# Designing a minibinder against a bacterial thioesterase

An exposed protein strand poses a double chemical problem: a partner must satisfy its backbone hydrogen bonds while accommodating a mix of greasy and charged side chains. Here such a strand, flanked by helices, belongs to a thioesterase family protein from a Bacillota bacterium. All structures and outcomes below are computed, not measured, and real binding may differ.

Target: MQPRPHTDLKVGMCGEARITVREEDTANAYGAEGIYVYATPALVGLIESAAQEAVKGHLSEGWGTVGMEIKLKHLAPTPVGMQVVAKAVLQEIDGRRLVYSFEAFDEKEQIAVGVHQRYIVNMERFNQRAQCQPAGKGEEKGG

Starting binder, 93 residues: DDDEIRRIIRENVDEDGNFRYQVFRPPFRDEDGDLVRESFFASGRRVRRDDDGVEEFDVVVTKNRLRIRRDDDRRIFEFEWERRIFRIRVRRR

In silico complex, binder last:
Amino acid sequence: MQPRPHTDLKVGMCGEARITVREEDTANAYGAEGIYVYATPALVGLIESAAQEAVKGHLSEGWGTVGMEIKLKHLAPTPVGMQVVAKAVLQEIDGRRLVYSFEAFDEKEQIAVGVHQRYIVNMERFNQRAQCQPAGKGEEKGG
Amino acid sequence: DDDEIRRIIRENVDEDGNFRYQVFRPPFRDEDGDLVRESFFASGRRVRRDDDGVEEFDVVVTKNRLRIRRDDDRRIFEFEWERRIFRIRVRRR
């Protein structure tokens, strides 16, 4: 009765995620030594969290989403100690493919804008398939 | 393209059927003089081997591109990545 990955997913669903920028979230921590502003990779992570929040509770048990694509403009630097909010809106549903628009803001201004695609996956199957395990061959593809 | 992925697999698969491949293209400037950094990652594992030398692999490919534009006293970072997850057949020579 309930074998489907989602139940009531609709265009227009939105989600938010927040962070206060810490030193470990800066470009310095990501390998750009001496640059102490919010790192673009960390911001991508926050955007992904916002997109996941948009559909949280609308996926069947054991299902989730994985990121497939992002196109982002990171428009302004944000210093340590400042808050950032990412907001994602579900714009398109194409089978298991989900397309979001997103924006992010620090306390002063908009700092990011773009589009992000995620794919609805069975988490157990995905973890088995995506891991480059030295274990046996083919057995995890039973599904 | 798929032929490139097959070549990567042939050149990098280990005896257990796993492979990892990573390349960071040297930074370059595009037509507008903006700094660009690109990277490509591929990994996977063999999931089937036929008696006739054809093998199937589950593959994850990730491409990244970062473009840094300068605008007076500001830098704008344009970042893209995409991931493909697919199964591919490879004939060993």

In the starting model, the binder's fifth strand pairs with the target's backbone from M68 to H74, while its third and fourth strands meet a target helix around R129. Substitutions are always in the binder. Each variant is built from, and compared with, the best design so far, called the incumbent.

## N18L + Q22R + E82R

Q: What follows from N18L + Q22R + E82R?

A: The trio is predicted to boost binding and becomes the incumbent. On the pairing strand, binder E82 sits near the like-charged target E69, whereas R82 forms a salt bridge with it. Positions 18 and 22, in the first strand, make no lasting contact afterward. Relief of repulsion is a plausible cause, though E82R is not tested alone.

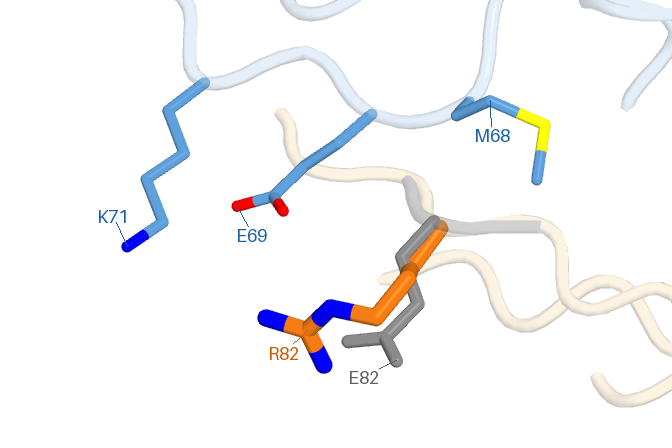
E82R near target M68, E69 and K71, with the old side chain gray, the new one orange and target residues blue. Only one of the repeated predictions is pictured each time, with dashes for its possible hydrogen bonds; the description keeps to bonds found in a majority of the models.

## F41L + R82L + R83Y

Q: How does F41L + R82L + R83Y fare?

A: Predicted binding diminishes sharply, and the variant is discarded. No reliable bound arrangement emerges, so its contacts are unknown. In the incumbent, binder R82 pairs with target E69, binder R83 hydrogen-bonds to the backbone of target G67 and M68, and binder F41 is off the interface. Losing the arginines may matter, but blame cannot be divided.

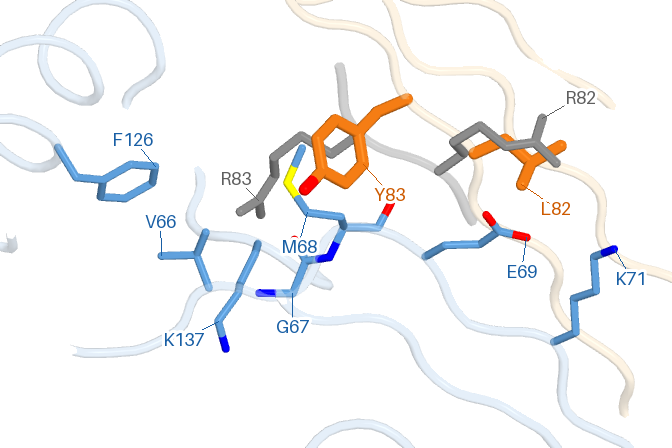
R82L and R83Y laid onto the earlier design's pose, near target G67, M68 and E69.

## W81Q

Q: What happens when W81Q trades an aromatic ring for an amide?

A: This substitution is predicted to boost binding and is kept. Binder Q81 gives up tryptophan's packing against target G67, M68 and I70 but retains the backbone hydrogen bond to I70. Next door, binder R82 settles against target E69. Perhaps the rigid indole is too bulky here, and a slimmer chain lets the strands fit better.

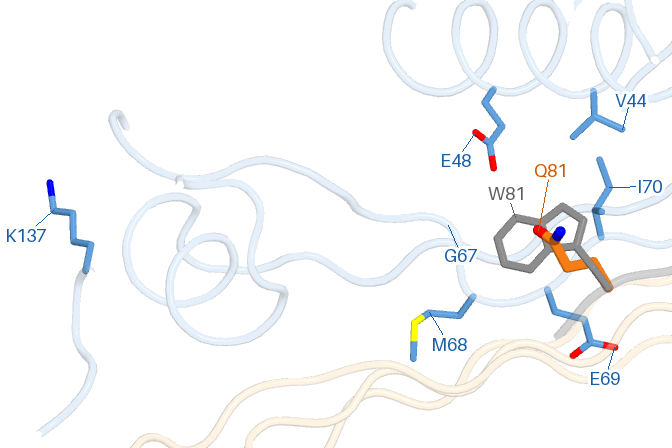
W81Q beside target G67, M68, E69 and I70.

## R46I + F77M

Q: What does R46I + F77M do?

A: Predicted binding holds steady, so the incumbent stays. Binder M77 preserves the backbone bond to target H74 and adds packing there; position 46 remains out of contact. Elsewhere, binder R45 exchanges its hydrogen bond to target Q128 for contact with C132, and binder V60 leaves target A130. Gains and losses may cancel.

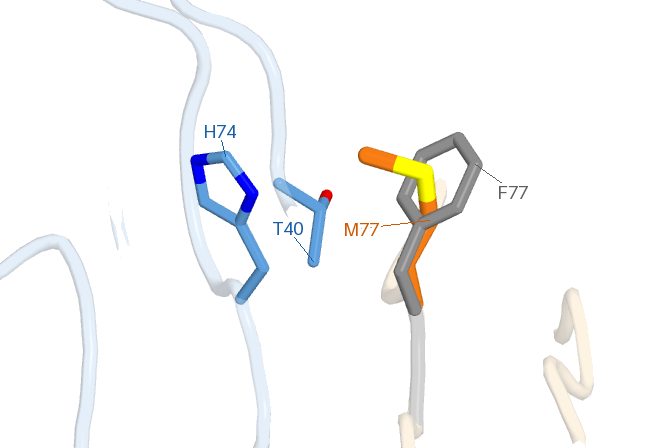
F77M with target T40 and H74.

## D16N + V47Y + F79E

Q: How does the design respond to D16N + V47Y + F79E?

A: The set is predicted to diminish binding greatly and is dropped. Binder F79 nestles among target T40, V44, I70 and L72, while E79 retains only the backbone bond to L72. The binder shifts, and its R45 loses the bond to target Q128. Positions 16 and 47 make no steady contact, so the likeliest culprit is a carboxylate facing a largely hydrophobic patch.

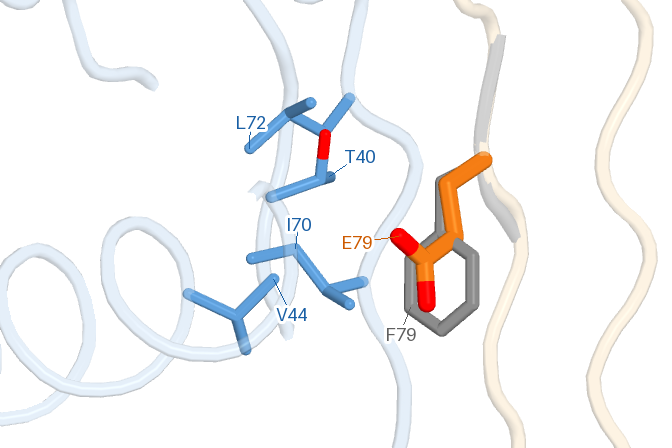
F79E facing target T40, V44, I70 and L72.

## L18N + F40L + K63R

Q: Where does L18N + F40L + K63R leave the design?

A: Binding is predicted to be about the same, and nothing is carried forward. Binder L18 only grazes target Q131, and positions 40 and 63 lie off the interface. The salt bridge from binder D58 to target R129 disappears without evident cost.

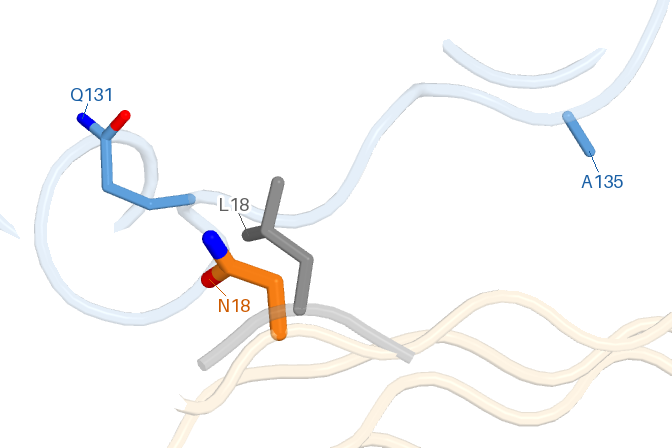
L18N near target Q131 and A135.

## G17S + R49V + R82V

Q: What comes of G17S + R49V + R82V?

A: The incumbent remains, since predicted binding hardly moves. Binder V82 still touches target E69, shedding both arginine's salt bridge and its unfavorable proximity to target K71. Positions 17 and 49 make no steady contact. Between these opposite charges, avoiding an acid may matter more than supplying a base.

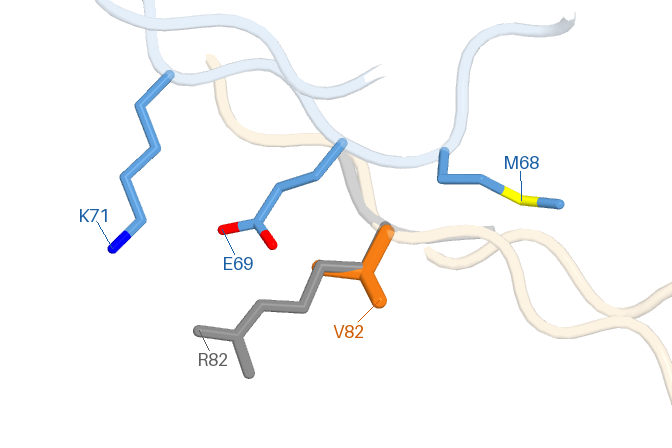
R82V beside target M68, E69 and K71.

## R46N + D58W

Q: What is the effect of R46N + D58W?

A: No clear change in binding is predicted, and the pair is set aside. In the fourth strand, binder W58 replaces the salt bridge to target R129 with broader packing across F126, R129 and A130. Position 46 stays uninvolved. The binder shifts: its R87 reaches target R129, but its R45 and V60 lose their links to target Q128 and A130. The ring seems to trade one set of contacts for another.

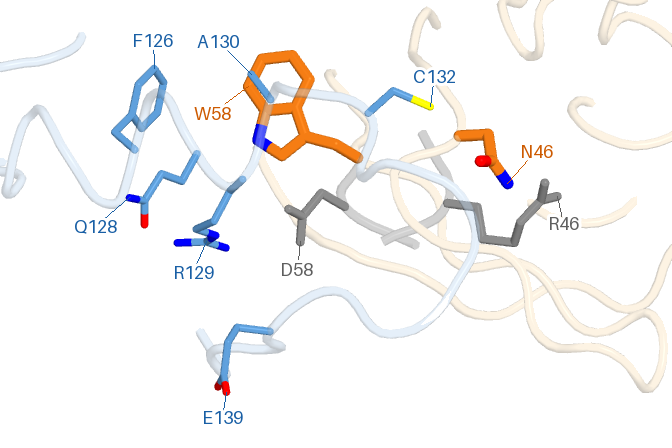
D58W and R46N, with target residues including F126, R129 and A130.

## D16N + V60M + R83Y

Q: How does D16N + V60M + R83Y compare?

A: It is predicted to diminish binding severely and is rejected. Binder Y83 keeps the backbone pairing with target M68 but lacks arginine's hydrogen bond to the G67 backbone. Binder M60 merely brushes target A130, where valine sits snugly. The binder moves, its R45 sliding from target Q128 and Q131 toward C132–P134. R83Y has now appeared in two steep declines, which casts suspicion on it, although the same is true of D16N, in a loop off the interface.

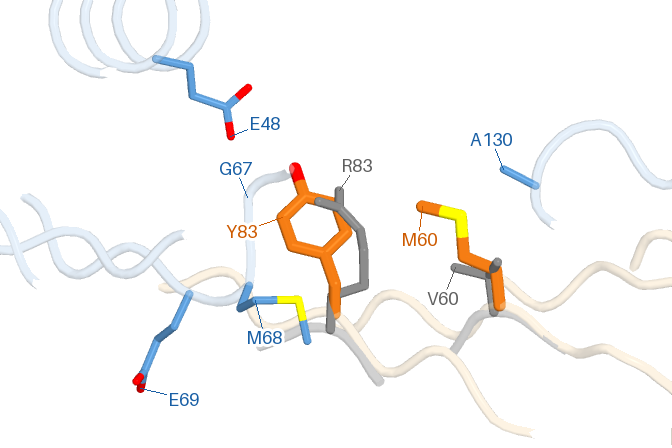
R83Y and V60M, with target G67, M68 and A130.

## E78Q + I85T

Q: What results from E78Q + I85T?

A: Predicted binding diminishes steeply, so the incumbent stands. Binder I85 rests against target M68 and F126, whereas the smaller, polar T85 scarcely reaches F126. Binder Q78 loosens the contact with target K73 and removes a complementary charge, and binder R82 loses its packing against target E69. Lost hydrophobic cover and lost attraction could both contribute.

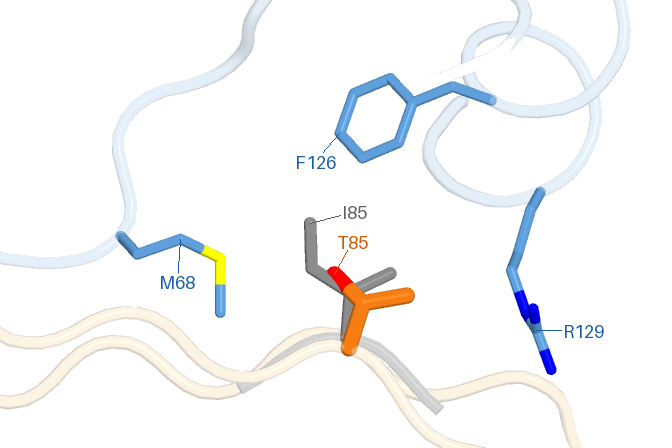
I85T near target M68, F126 and R129.

## F40L + Q81M

Q: What does F40L + Q81M bring?

A: Together they are predicted to boost binding, and both join the incumbent. Binder M81 keeps the backbone bond to target I70 and adds packing against M68, E69 and I70. Position 40, in the third strand, stays out of contact. Methionine may combine glutamine's slimness with a greasier surface, though its contribution is not isolated.

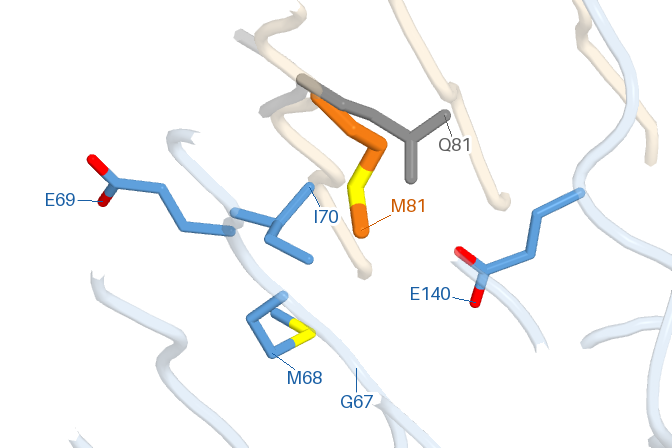
Q81M alongside target M68, E69 and I70.

## L18N

Q: What does L18N do alone?

A: It leaves predicted binding essentially unchanged and is not adopted. Binder L18 now lies against target Q131, and asparagine makes only a glancing contact. This peripheral packing apparently counts for little.

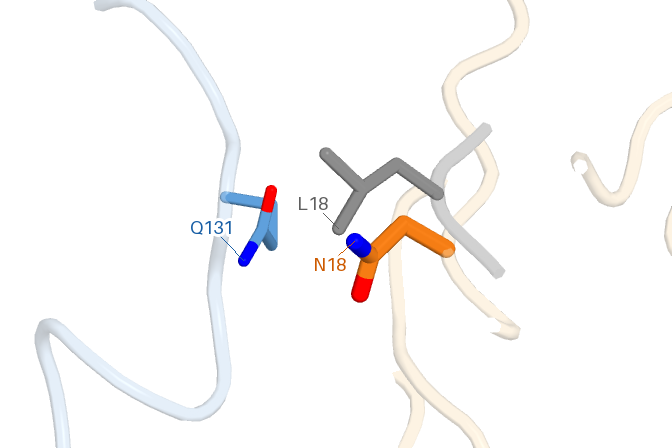
L18N next to target Q131.

## S43F + D58Q + R82F

Q: How does S43F + D58Q + R82F turn out?

A: These substitutions are predicted to diminish binding, and the incumbent is retained. Binder Q58 and F82 still touch target R129 and E69, respectively, but both salt bridges vanish and the binder shifts. F82 also meets target K71; position 43 has no steady partner. Earlier variants tolerate losing either bridge, so the cost may come from losing both or from the added aromatic bulk.

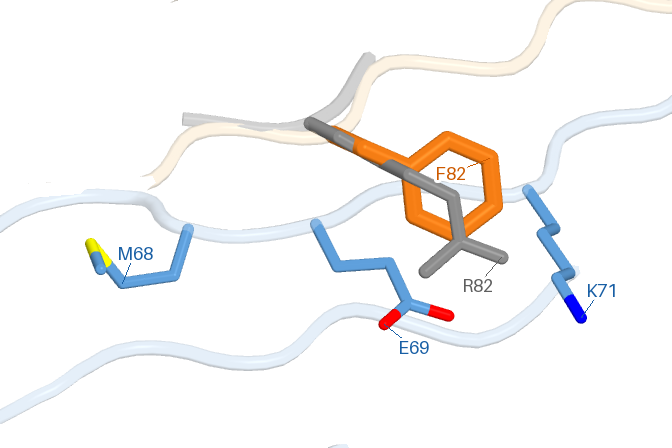
R82F beside target M68, E69 and K71.

## K63R

Q: What happens with K63R by itself?

A: The prediction shows no real difference in binding, and lysine stays. This swap in the binder's fourth strand preserves charge, and neither side chain engages the target.

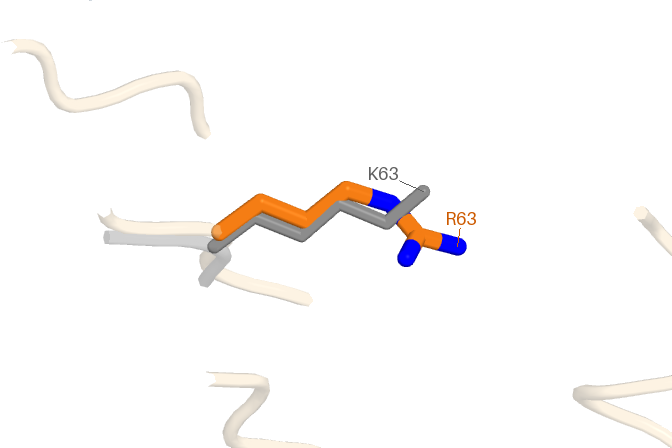
K63R, with no target residue close enough to draw.

## I76P + M81V + R83Q

Q: What follows from I76P + M81V + R83Q?

A: Predicted binding diminishes drastically, and the variant is discarded. No trustworthy complex emerges. All three positions lie on the pairing strand, where binder I76 contacts target L75, M81 covers target M68–I70, and R83 bonds to target G67. Proline can distort a strand, valine has less reach and glutamine lacks arginine's charge, but their effects cannot be separated.

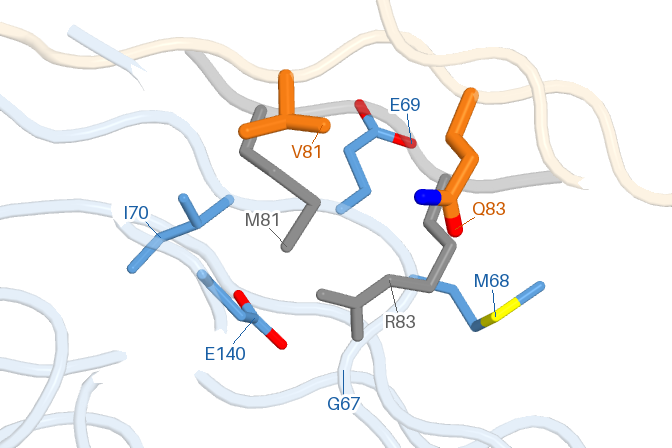
M81V and R83Q laid onto the earlier design's pose, near target G67, M68, E69 and I70.

## E11D

Q: What does shortening an acid with E11D do?

A: Binding is expected to stay level, so the incumbent is unchanged. Position 11, in the binder's first helix, has no steady target contact with either acid.

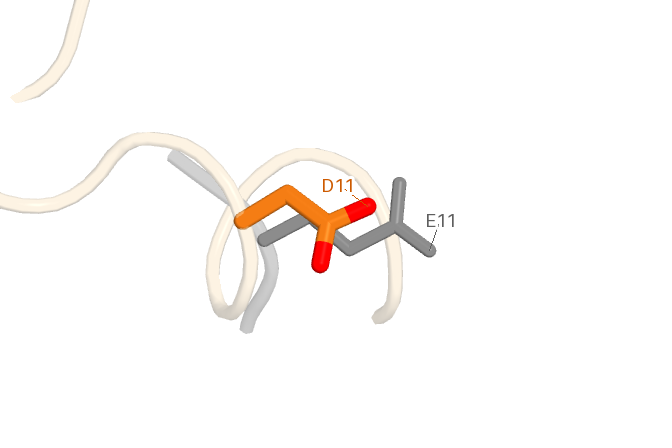
E11D, with no target residue near enough to show.

## The final design

The best design is the incumbent formed by F40L + Q81M. Relative to the start, it carries N18L + Q22R + F40L + W81M + E82R and is predicted to bind far better, with a confidently modelled interface.

Final binder: DDDEIRRIIRENVDEDGLFRYRVFRPPFRDEDGDLVRESLFASGRRVRRDDDGVEEFDVVVTKNRLRIRRDDDRRIFEFEMRRRIFRIRVRRR

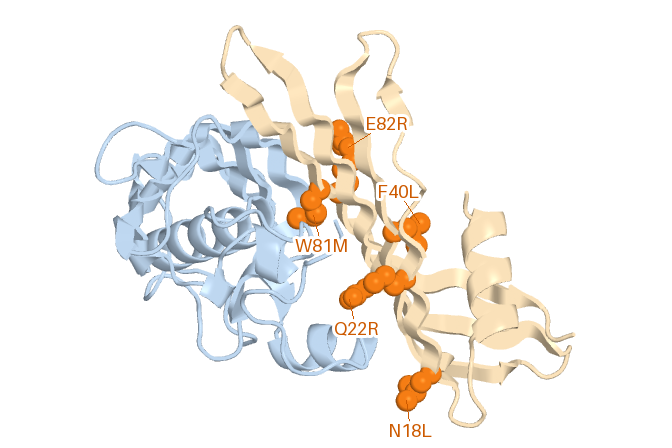
The final complex, with the target pale blue, the binder pale orange and side chains that differ from the start as orange spheres.

## What this target wants

The predictions favor an unbroken binder strand whose positions 77, 79, 81 and 83 pair with the backbone of target H74, L72, I70 and M68. Along it, they favor phenylalanine at 79 for the hydrophobic patch, a slim, flexible chain such as methionine at 81, arginine at 83 to reach target G67, and isoleucine at 85 against target M68 and F126. Binder position 82, facing target E69, accepts arginine or valine. Binder R45, D58 and V60 support the interface along the target helix, where extra bulk shows no predicted gain.

Variants with an acid at binder position 79, proline at 76, a replacement for R83, or E78Q + I85T all fare much worse in the predictions. Each involves several substitutions, so these are grounds for caution rather than isolated effects.